# Shaping a minibinder for a winged helix-turn-helix regulator

The starting design is a 67-residue minibinder that lays two helices against a winged helix-turn-helix transcriptional regulator from an unclassified Mesorhizobium.

Target: MVSKTSKGRCVEACEFLEAVGNPTRLLVLAHLLDGEQSVNELLEKVGSNHTQAALSQNLAKLRRAGLVSTRRESQWIYYSCDSPAVRQLLAFLEDTFGDLRPKASHRAAHVSR

Starting design: SREELEELKANAKYMAEAAEKQIEKSKAAIERDPSEENKEKLERAKRMRKLFREAYEEVEEALKELN

Computed backbone of the complex, before any changes:
């Protein structure tokens, strides 16, 4: 018989659900599965309606949940995600709902007009 | 808080139900095309169903322990 630690499992489940239950954080994770990124690079990809401070707070939530890692190179910090659970979650979401990543903010590149 | 936990519970339930629907869709796809891609979709949906059902149960336990 395997005894479960209910308090520890509840905290892990809630942290995971909270971390992945936000559209911005899911988009960040999707980009990080493609390769490590700095905060500035992520800010460009998630759109101009986000501040660096807000994105940093979202990254901190992901890091506290154990879903992203950091690497320092000189004065730069790079975030990465190599979580099998996240990879499977995002693949499932793509199977079920389609590609989650927008191509550009505001739906399209406007410069083509 | 209780409201945050209720929202997490509702989200976990929604995702578990979405996984159940994807399981049925994947079974039908395998009947037509037993490719490894379709089989992997089925197994992934089963893993996600388990993950979200277990998360639902843990959040529900947390709600019962509030006060």
């Amino acid at each position: 018989m395997v005894s479960k630690t209910s308090k520890g499992r509840c905290v892990e489940a809630c942290e995971f659900l909270e971390a992945v239950g936000n559209p911005t954080r899911l988009l960040v994770l999707a980009h990080l599965l493609d390769g490590e990124q700095s905060v500035n690079e992520l800010l460009e990809k998630v759109g101009s309606n986000h501040t660096q401070a807000a994105l940093s707070q979202n990254l901190a939530k992901l890091r506290r949940a154990g879903l992203v890692s950091t690497r320092r190179e000189s004065q730069w910090i790079y975030y990465s995600c190599d979580s099998p659970a996240v990879r499977q979650l995002l693949a499932f979401l793509e199977d079920t709902f389609g590609d989650l990543r927008p191509k550009a903010s505001h739906r399209a590149a406007h410069v083509s007009r | 808080s209780r409201e945050e936990l209720e929202e997490l519970k509702a989200n976990a339930k929604y995702m578990a139900e979405a996984a159940e629907k994807q399981i049925e869709k994947s079974k039908a796809a395998i009947e037509r095309d037993p490719s490894e891609e379709n089989k992997e979709k089925l197994e992934r949906a089963k893993r996600m169903r388990k993950l979200f059902r277990e998360a639902y149960e843990e959040v529900e336990e947390a709600l019962k322990e509030l006060n």

Binder helix 2 supplies most of the contact, running from target Gln88, Phe92 and Asp95, past Phe16 and Leu17, to Cys10. Helix 1 lies alongside, also touching target Leu17 and Phe92.

All structures and outcomes here are computed predictions, and no affinity has been measured. Each step mutates the template, meaning the best binder so far.

## Step 1: S26W + E54M

Neither binder Ser26 nor Glu54 steadily touches the target. Is predicted binding gained or reduced with S26W + E54M?

Neither; it is about unchanged, and the template stays. Met54 rests on target Ala13 and Trp26 grazes target Asp95, but contacts lost elsewhere may offset these additions.

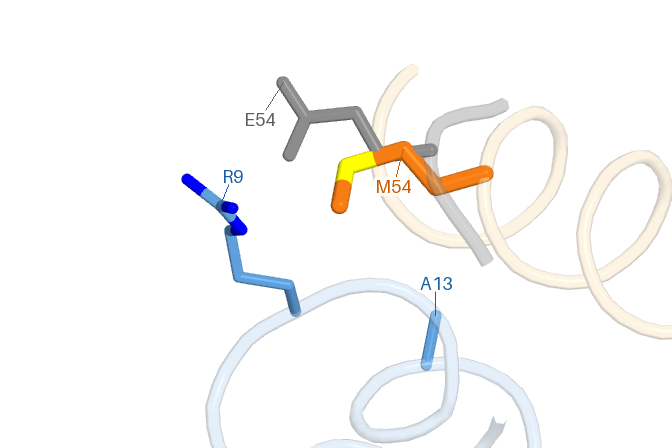
E54M near target Arg9 and Ala13, with the old side chain gray, the new one orange and target residues blue. Each close-up shows one of several predicted models, with close polar atoms joined by dashes; the text follows the consensus of the predictions, so the two can differ.

## Step 2: Q22A + M48F

Binder Gln22 touches target Phe92, while Met48 sits against target Gln88, Leu89 and Phe92. Is Q22A + M48F predicted to make the binder stickier?

No, far less sticky, and the pair is dropped. No reliable pose emerges, so contacts cannot explain why, though a rigid ring may fit poorly where flexible methionine lay.

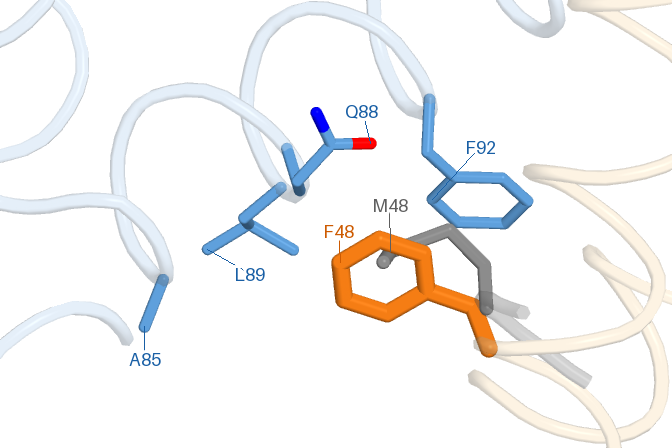
M48F beside target Gln88, Leu89 and Phe92.

## Step 3: R44Q + A62W

Binder Arg44 lies along target Gln88, Ala91 and Phe92 and forms a salt bridge with Asp95; binder Ala62 touches target Cys10. How does R44Q + A62W change predicted affinity?

It lowers it sharply, leaving the binder's placement uncertain. Glutamine lacks the charge for a salt bridge and tryptophan adds considerable bulk, so either could be responsible.

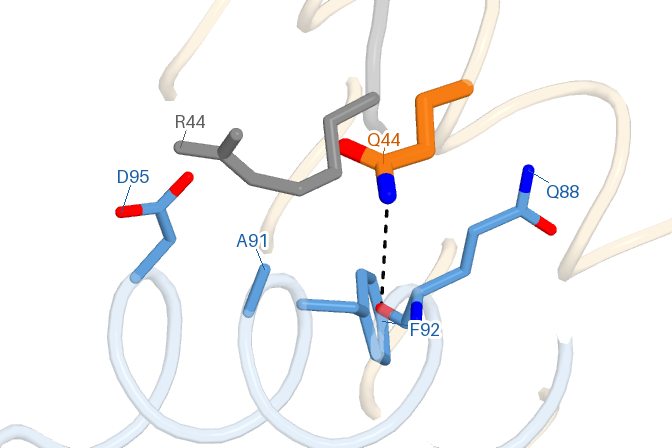
R44Q beside target Gln88, Ala91, Phe92 and Asp95.

## Step 4: Y14M + R44L

Binder Tyr14 only brushes target Phe97, whereas Arg44 pairs with target Asp95. Is modelled binding gained or reduced with Y14M + R44L?

Greatly reduced, with no dependable pose. Leucine offers hydrocarbon for packing but no positive charge, a plausible cost, although Y14M may contribute.

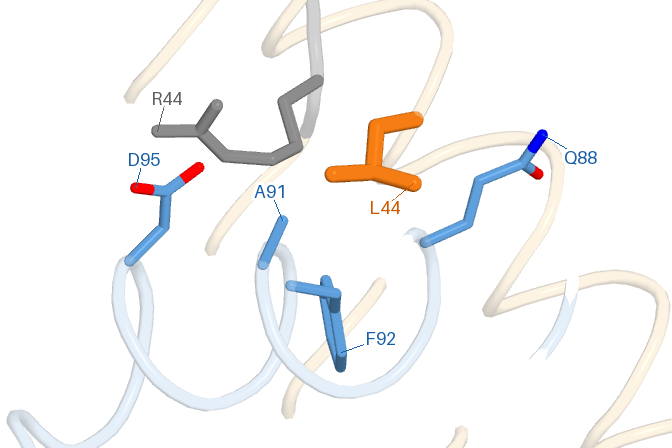
R44L with target Gln88, Ala91, Phe92 and Asp95.

## Step 5: Y14V + R44H

The same binder residues change, Tyr14 near target Phe97 and Arg44 at target Asp95. Is Y14V + R44H expected to make the binder stickier?

No, much less sticky, and the starting design remains the template. The pose is again unresolved. Histidine, shorter and mostly neutral, probably substitutes poorly for arginine.

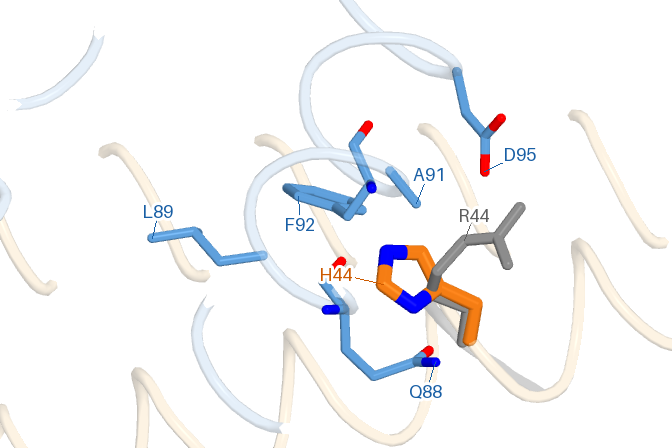
R44H, laid onto the earlier design's pose, near target Gln88, Phe92 and Asp95.

## Step 6: N11L + K50T

Binder Asn11 and Lys50 have no lasting target contact. How does N11L + K50T change computed affinity?

It raises it, and this design becomes the template. Leu11 settles against target Leu17, while Thr50 makes no steady contact. Binder Phe52 also gains target Phe92, though some other contacts lapse. Pairing two leucines buries nonpolar surface and is the likelier explanation, but neither mutation is tested alone.

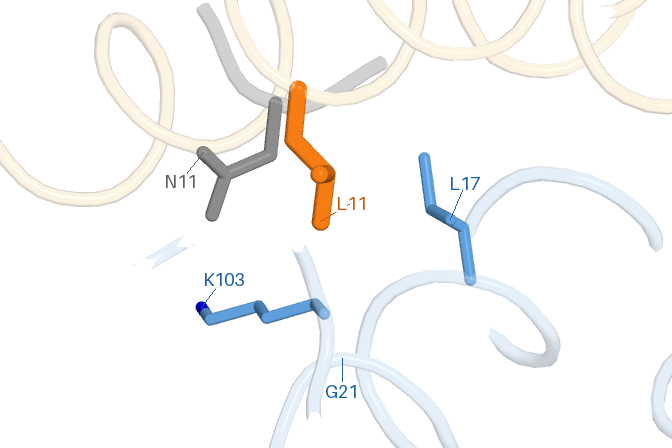
N11L near target Leu17, Gly21 and Lys103.

## Step 7: R44I + F52V

Binder Arg44 bridges to target Asp95, and Phe52 spans target Leu17 and Phe92. Is predicted binding gained or reduced with R44I + F52V?

Heavily reduced, and the binder cannot be placed with confidence. Removing a charge pair and a large aromatic side chain together probably strips away too much support.

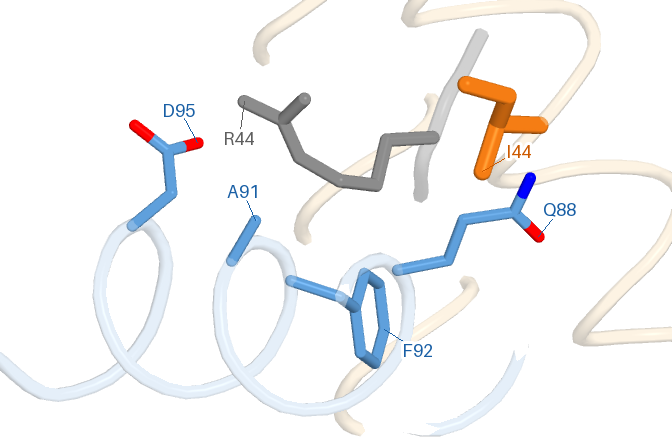
R44I beside target Gln88, Ala91, Phe92 and Asp95.

## Step 8: L11N + A18I

Binder Leu11 rests on target Leu17, and Ala18 skims target Phe92, Thr96 and Phe97. Is L11N + A18I predicted to make the binder stickier?

No, far less sticky. Asn11 lets go of the target, Ile18 presses on target Phe92, and the pose shifts. Binder Phe52 loses that same ring, suggesting that crowding compounds the loss of the leucine.

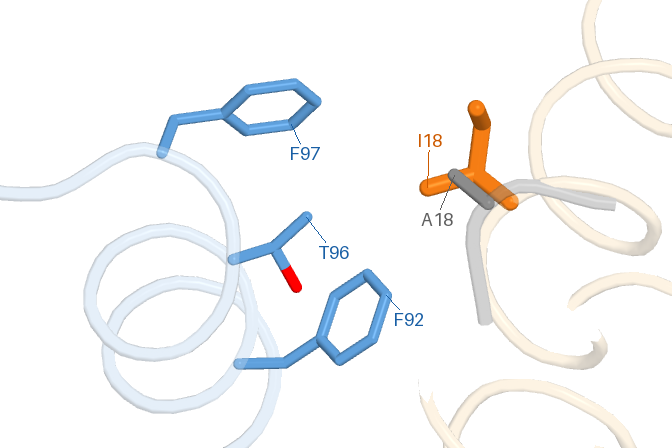
A18I facing target Phe92, Thr96 and Phe97.

## Step 9: Q22G + A55M

Binder Gln22 now touches target Phe92, Asp95 and Thr96, and binder Ala55 meets target Ala13 and Leu17. How does Q22G + A55M change modelled affinity?

It lowers it. Met55 adds target Phe16, but Gly22 only grazes target Thr96. Lost packing and glycine's tendency to loosen helices may outweigh the addition, or methionine may itself be too large.

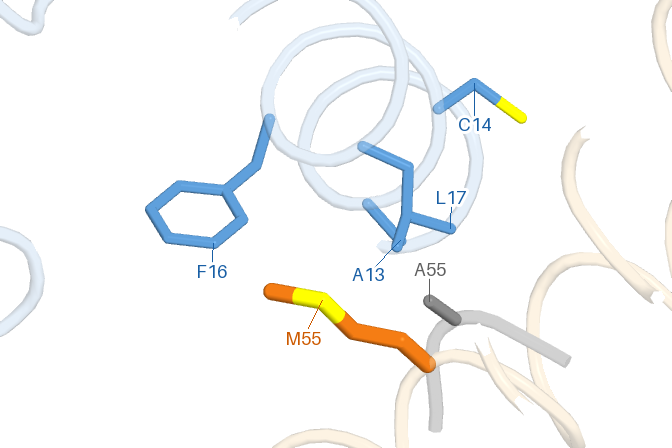
A55M among target Ala13, Cys14, Phe16 and Leu17.

## Step 10: Q22A + E65A

Binder Gln22 covers the patch around target Phe92, while Glu65 hydrogen-bonds to the backbone of target Gly8. Is computed binding gained or reduced with Q22A + E65A?

Reduced. Ala22 scarcely reaches target Phe92 and Thr96, the hydrogen bond disappears, and binder Glu4 sits near the like-charged target Glu18. Each could cost something. A pose survives with Q22A here, hinting that M48F was the greater disruption in step 2.

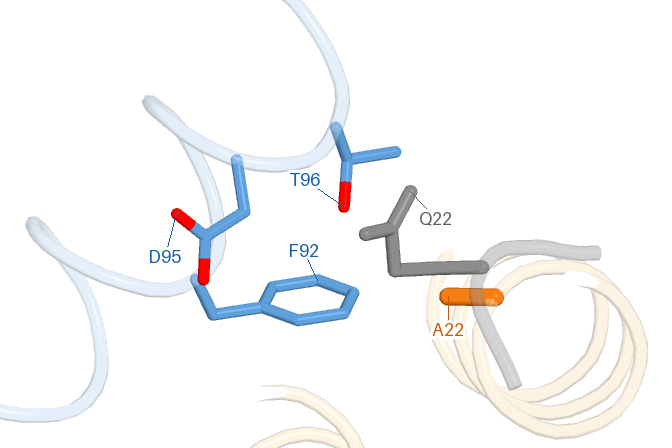
Q22A beside target Phe92, Asp95 and Thr96.

## Step 11: L11D + L51M

Binder Leu11 and Leu51 lean on target Leu17 and Phe16, respectively. Is L11D + L51M expected to make the binder stickier?

No, less sticky. Met51 keeps target Phe16, while Asp11 trades target Leu17 for a salt bridge with target Arg113. That charge pair may not repay the lost nonpolar packing.

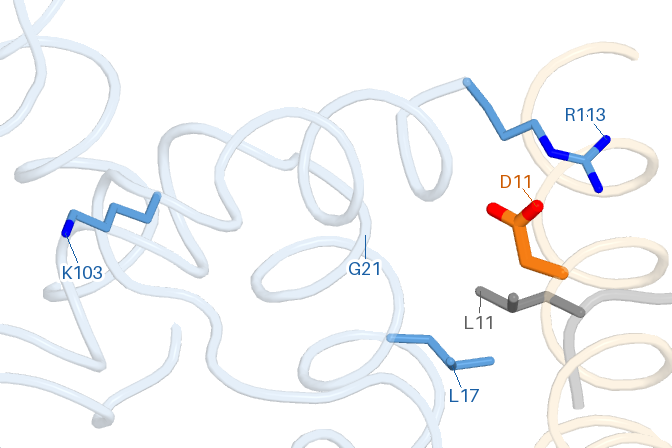
L11D near target Leu17, Gly21, Lys103 and Arg113.

## Step 12: E58H + E65A

Binder Glu58 touches target Val11, Ala13 and Cys14, hydrogen-bonding to the backbone of the latter two; Glu65 bonds to target Gly8. How does E58H + E65A change predicted affinity?

It leaves it about unchanged, so the step 6 template stays. His58 lies against target Cys10, Val11 and Cys14, and binder Glu54 pairs with target Arg9, perhaps making up for the lost hydrogen bonds. Tolerance of E65A here points toward Q22A as the cost in step 10.

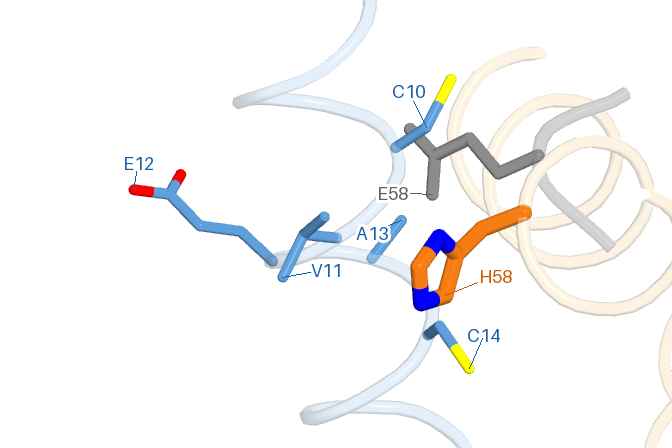
E58H alongside target residues Cys10 through Cys14.

## Step 13: E54M + V59A

Binder Glu54 just reaches target Ala13, and Val59 rests on target Cys14. Is modelled binding gained or reduced with E54M + V59A?

Gained, and both mutations join the template. Met54 spreads over target Arg9, Cys10 and Ala13, while Ala59 eases off target Cys14. Binder Glu58 exchanges its backbone hydrogen bonds for a salt bridge with target Lys7. Since the pair containing E54M in step 1 made little difference, any benefit from methionine seems to depend on context, perhaps the room left by Ala59.

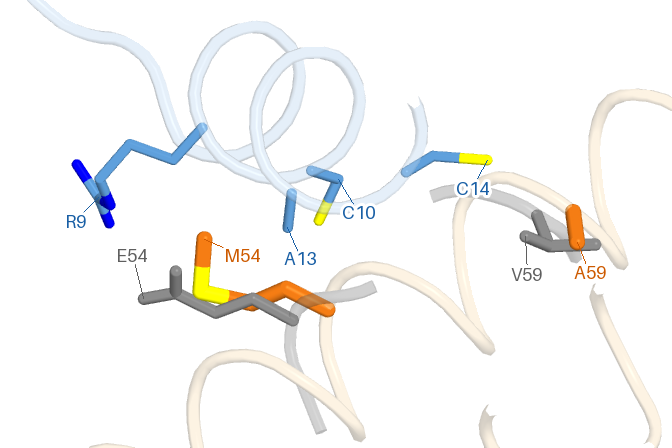
E54M + V59A with target Arg9, Cys10, Ala13 and Cys14.

## Step 14: A55F + E58Y

Binder Ala55 nestles among target Ala13, Cys14 and Leu17, and Glu58 pairs with target Lys7. Is A55F + E58Y predicted to make the binder stickier?

No, much less sticky. Both rings find contacts around target Ala13, but the salt bridge goes, and binder Leu51 and Phe52 lose target Phe16 and Phe92, respectively. The added bulk may wedge the helices apart.

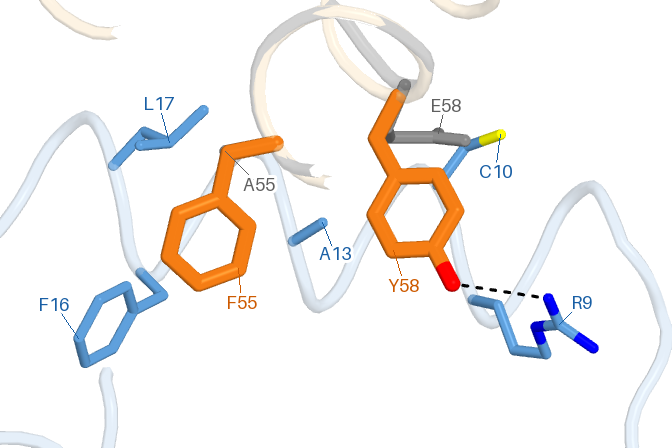
A55F + E58Y near target Cys10, Ala13, Phe16 and Leu17, with the old binder laid onto the new pose.

## Step 15: Y14F + L51Y

Binder Tyr14 brushes target Phe97, and Leu51 sits on target Phe16. How does Y14F + L51Y change computed affinity?

It lowers it steeply. Yet Phe14 now engages target Phe97, and Tyr51 touches target Ala13 and Phe16. The contacts do not explain this drop.

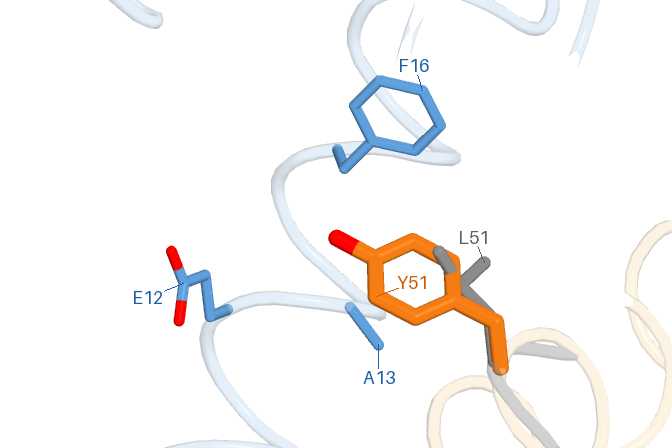
L51Y beside target Glu12, Ala13 and Phe16.

## Step 16: R44F + F52V

Binder Arg44 holds its bridge to target Asp95, and Phe52 contacts target Leu17, Leu89 and Phe92. Is predicted binding gained or reduced with R44F + F52V?

Greatly reduced, with no trustworthy pose. As in step 7, lost charge and lost aromatic packing are both plausible causes.

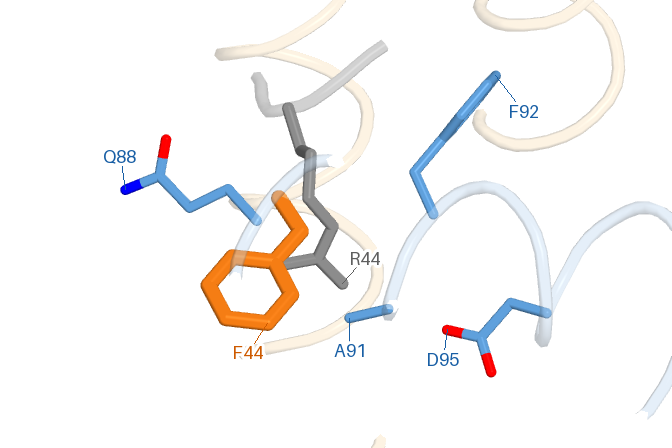
R44F with target Gln88, Ala91, Phe92 and Asp95.

## Step 17: L11V + E61L

Binder Leu11 lies against target Leu17, while Glu61 lightly touches target Lys7. Is L11V + E61L expected to make the binder stickier?

No, far less sticky. Val11 hardly reaches target Leu17, Leu61 finds no steady partner, and binder Glu58 loses its bridge to target Lys7. Shorter reach and less negative charge near the lysine may both matter.

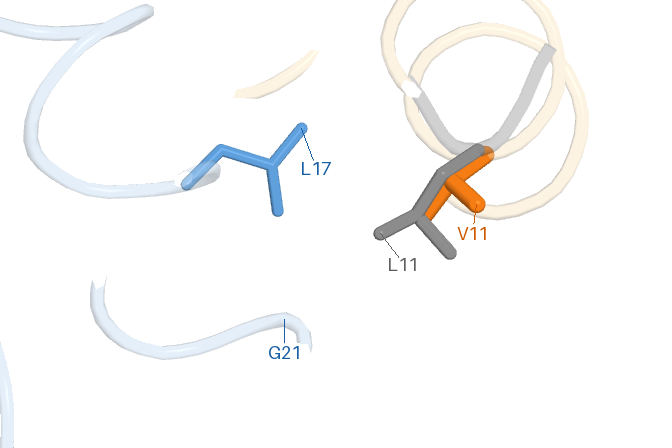
L11V near target Leu17 and Gly21.

## Step 18: A12D + K41Y

Binder Ala12 skims target Leu17, and Lys41 lies against target Asp95. How does A12D + K41Y change modelled affinity?

It lowers it sharply, and the template stays. Both new residues keep those contacts, but binder Leu8 and Leu11 lose target Leu17. Aspartate may disturb this nonpolar cluster, while tyrosine removes a positive charge beside target Asp95.

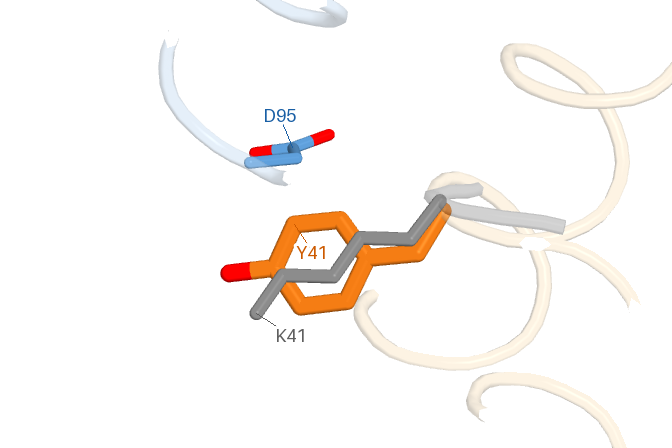
K41Y beside target Asp95.

## The final design and what the target wants

The best design comes from step 13. It carries N11L + K50T + E54M + V59A, ranks far above the start and has a confidently predicted interface.

Final design: SREELEELKALAKYMAEAAEKQIEKSKAAIERDPSEENKEKLERAKRMRTLFRMAYEEAEEALKELN

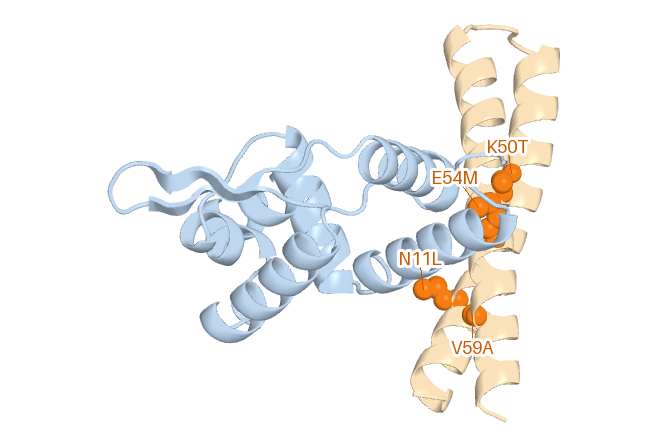
The final complex, with the target pale blue, the binder pale orange and side chains that differ from the start as orange spheres.

Because the mutations come in pairs, preferences at single positions are inferences. Around target Phe92 and Asp95, the predictions favor binder Arg44, which supplies both packing and charge; every variant replacing it loses a reliable pose. They also favor keeping the binder's flexible Met48, aromatic Phe52 and long, polar Gln22.

At target Phe16 and Leu17, they favor leucines at binder positions 8, 11 and 51, with a small alanine at 55. Along target Lys7 to Cys14, they favor binder Met54 together with Ala59, beside an acidic Glu58, although histidine at 58 is tolerated on an earlier template.

The predictions disfavor designs that add bulk at binder positions 18, 48, 51 or 55, shorten side chains at 11, 22 or 52, or place aspartate at 11 or 12. Added contacts tend to go unrewarded when they come at the expense of packing around target Leu17 and Phe92.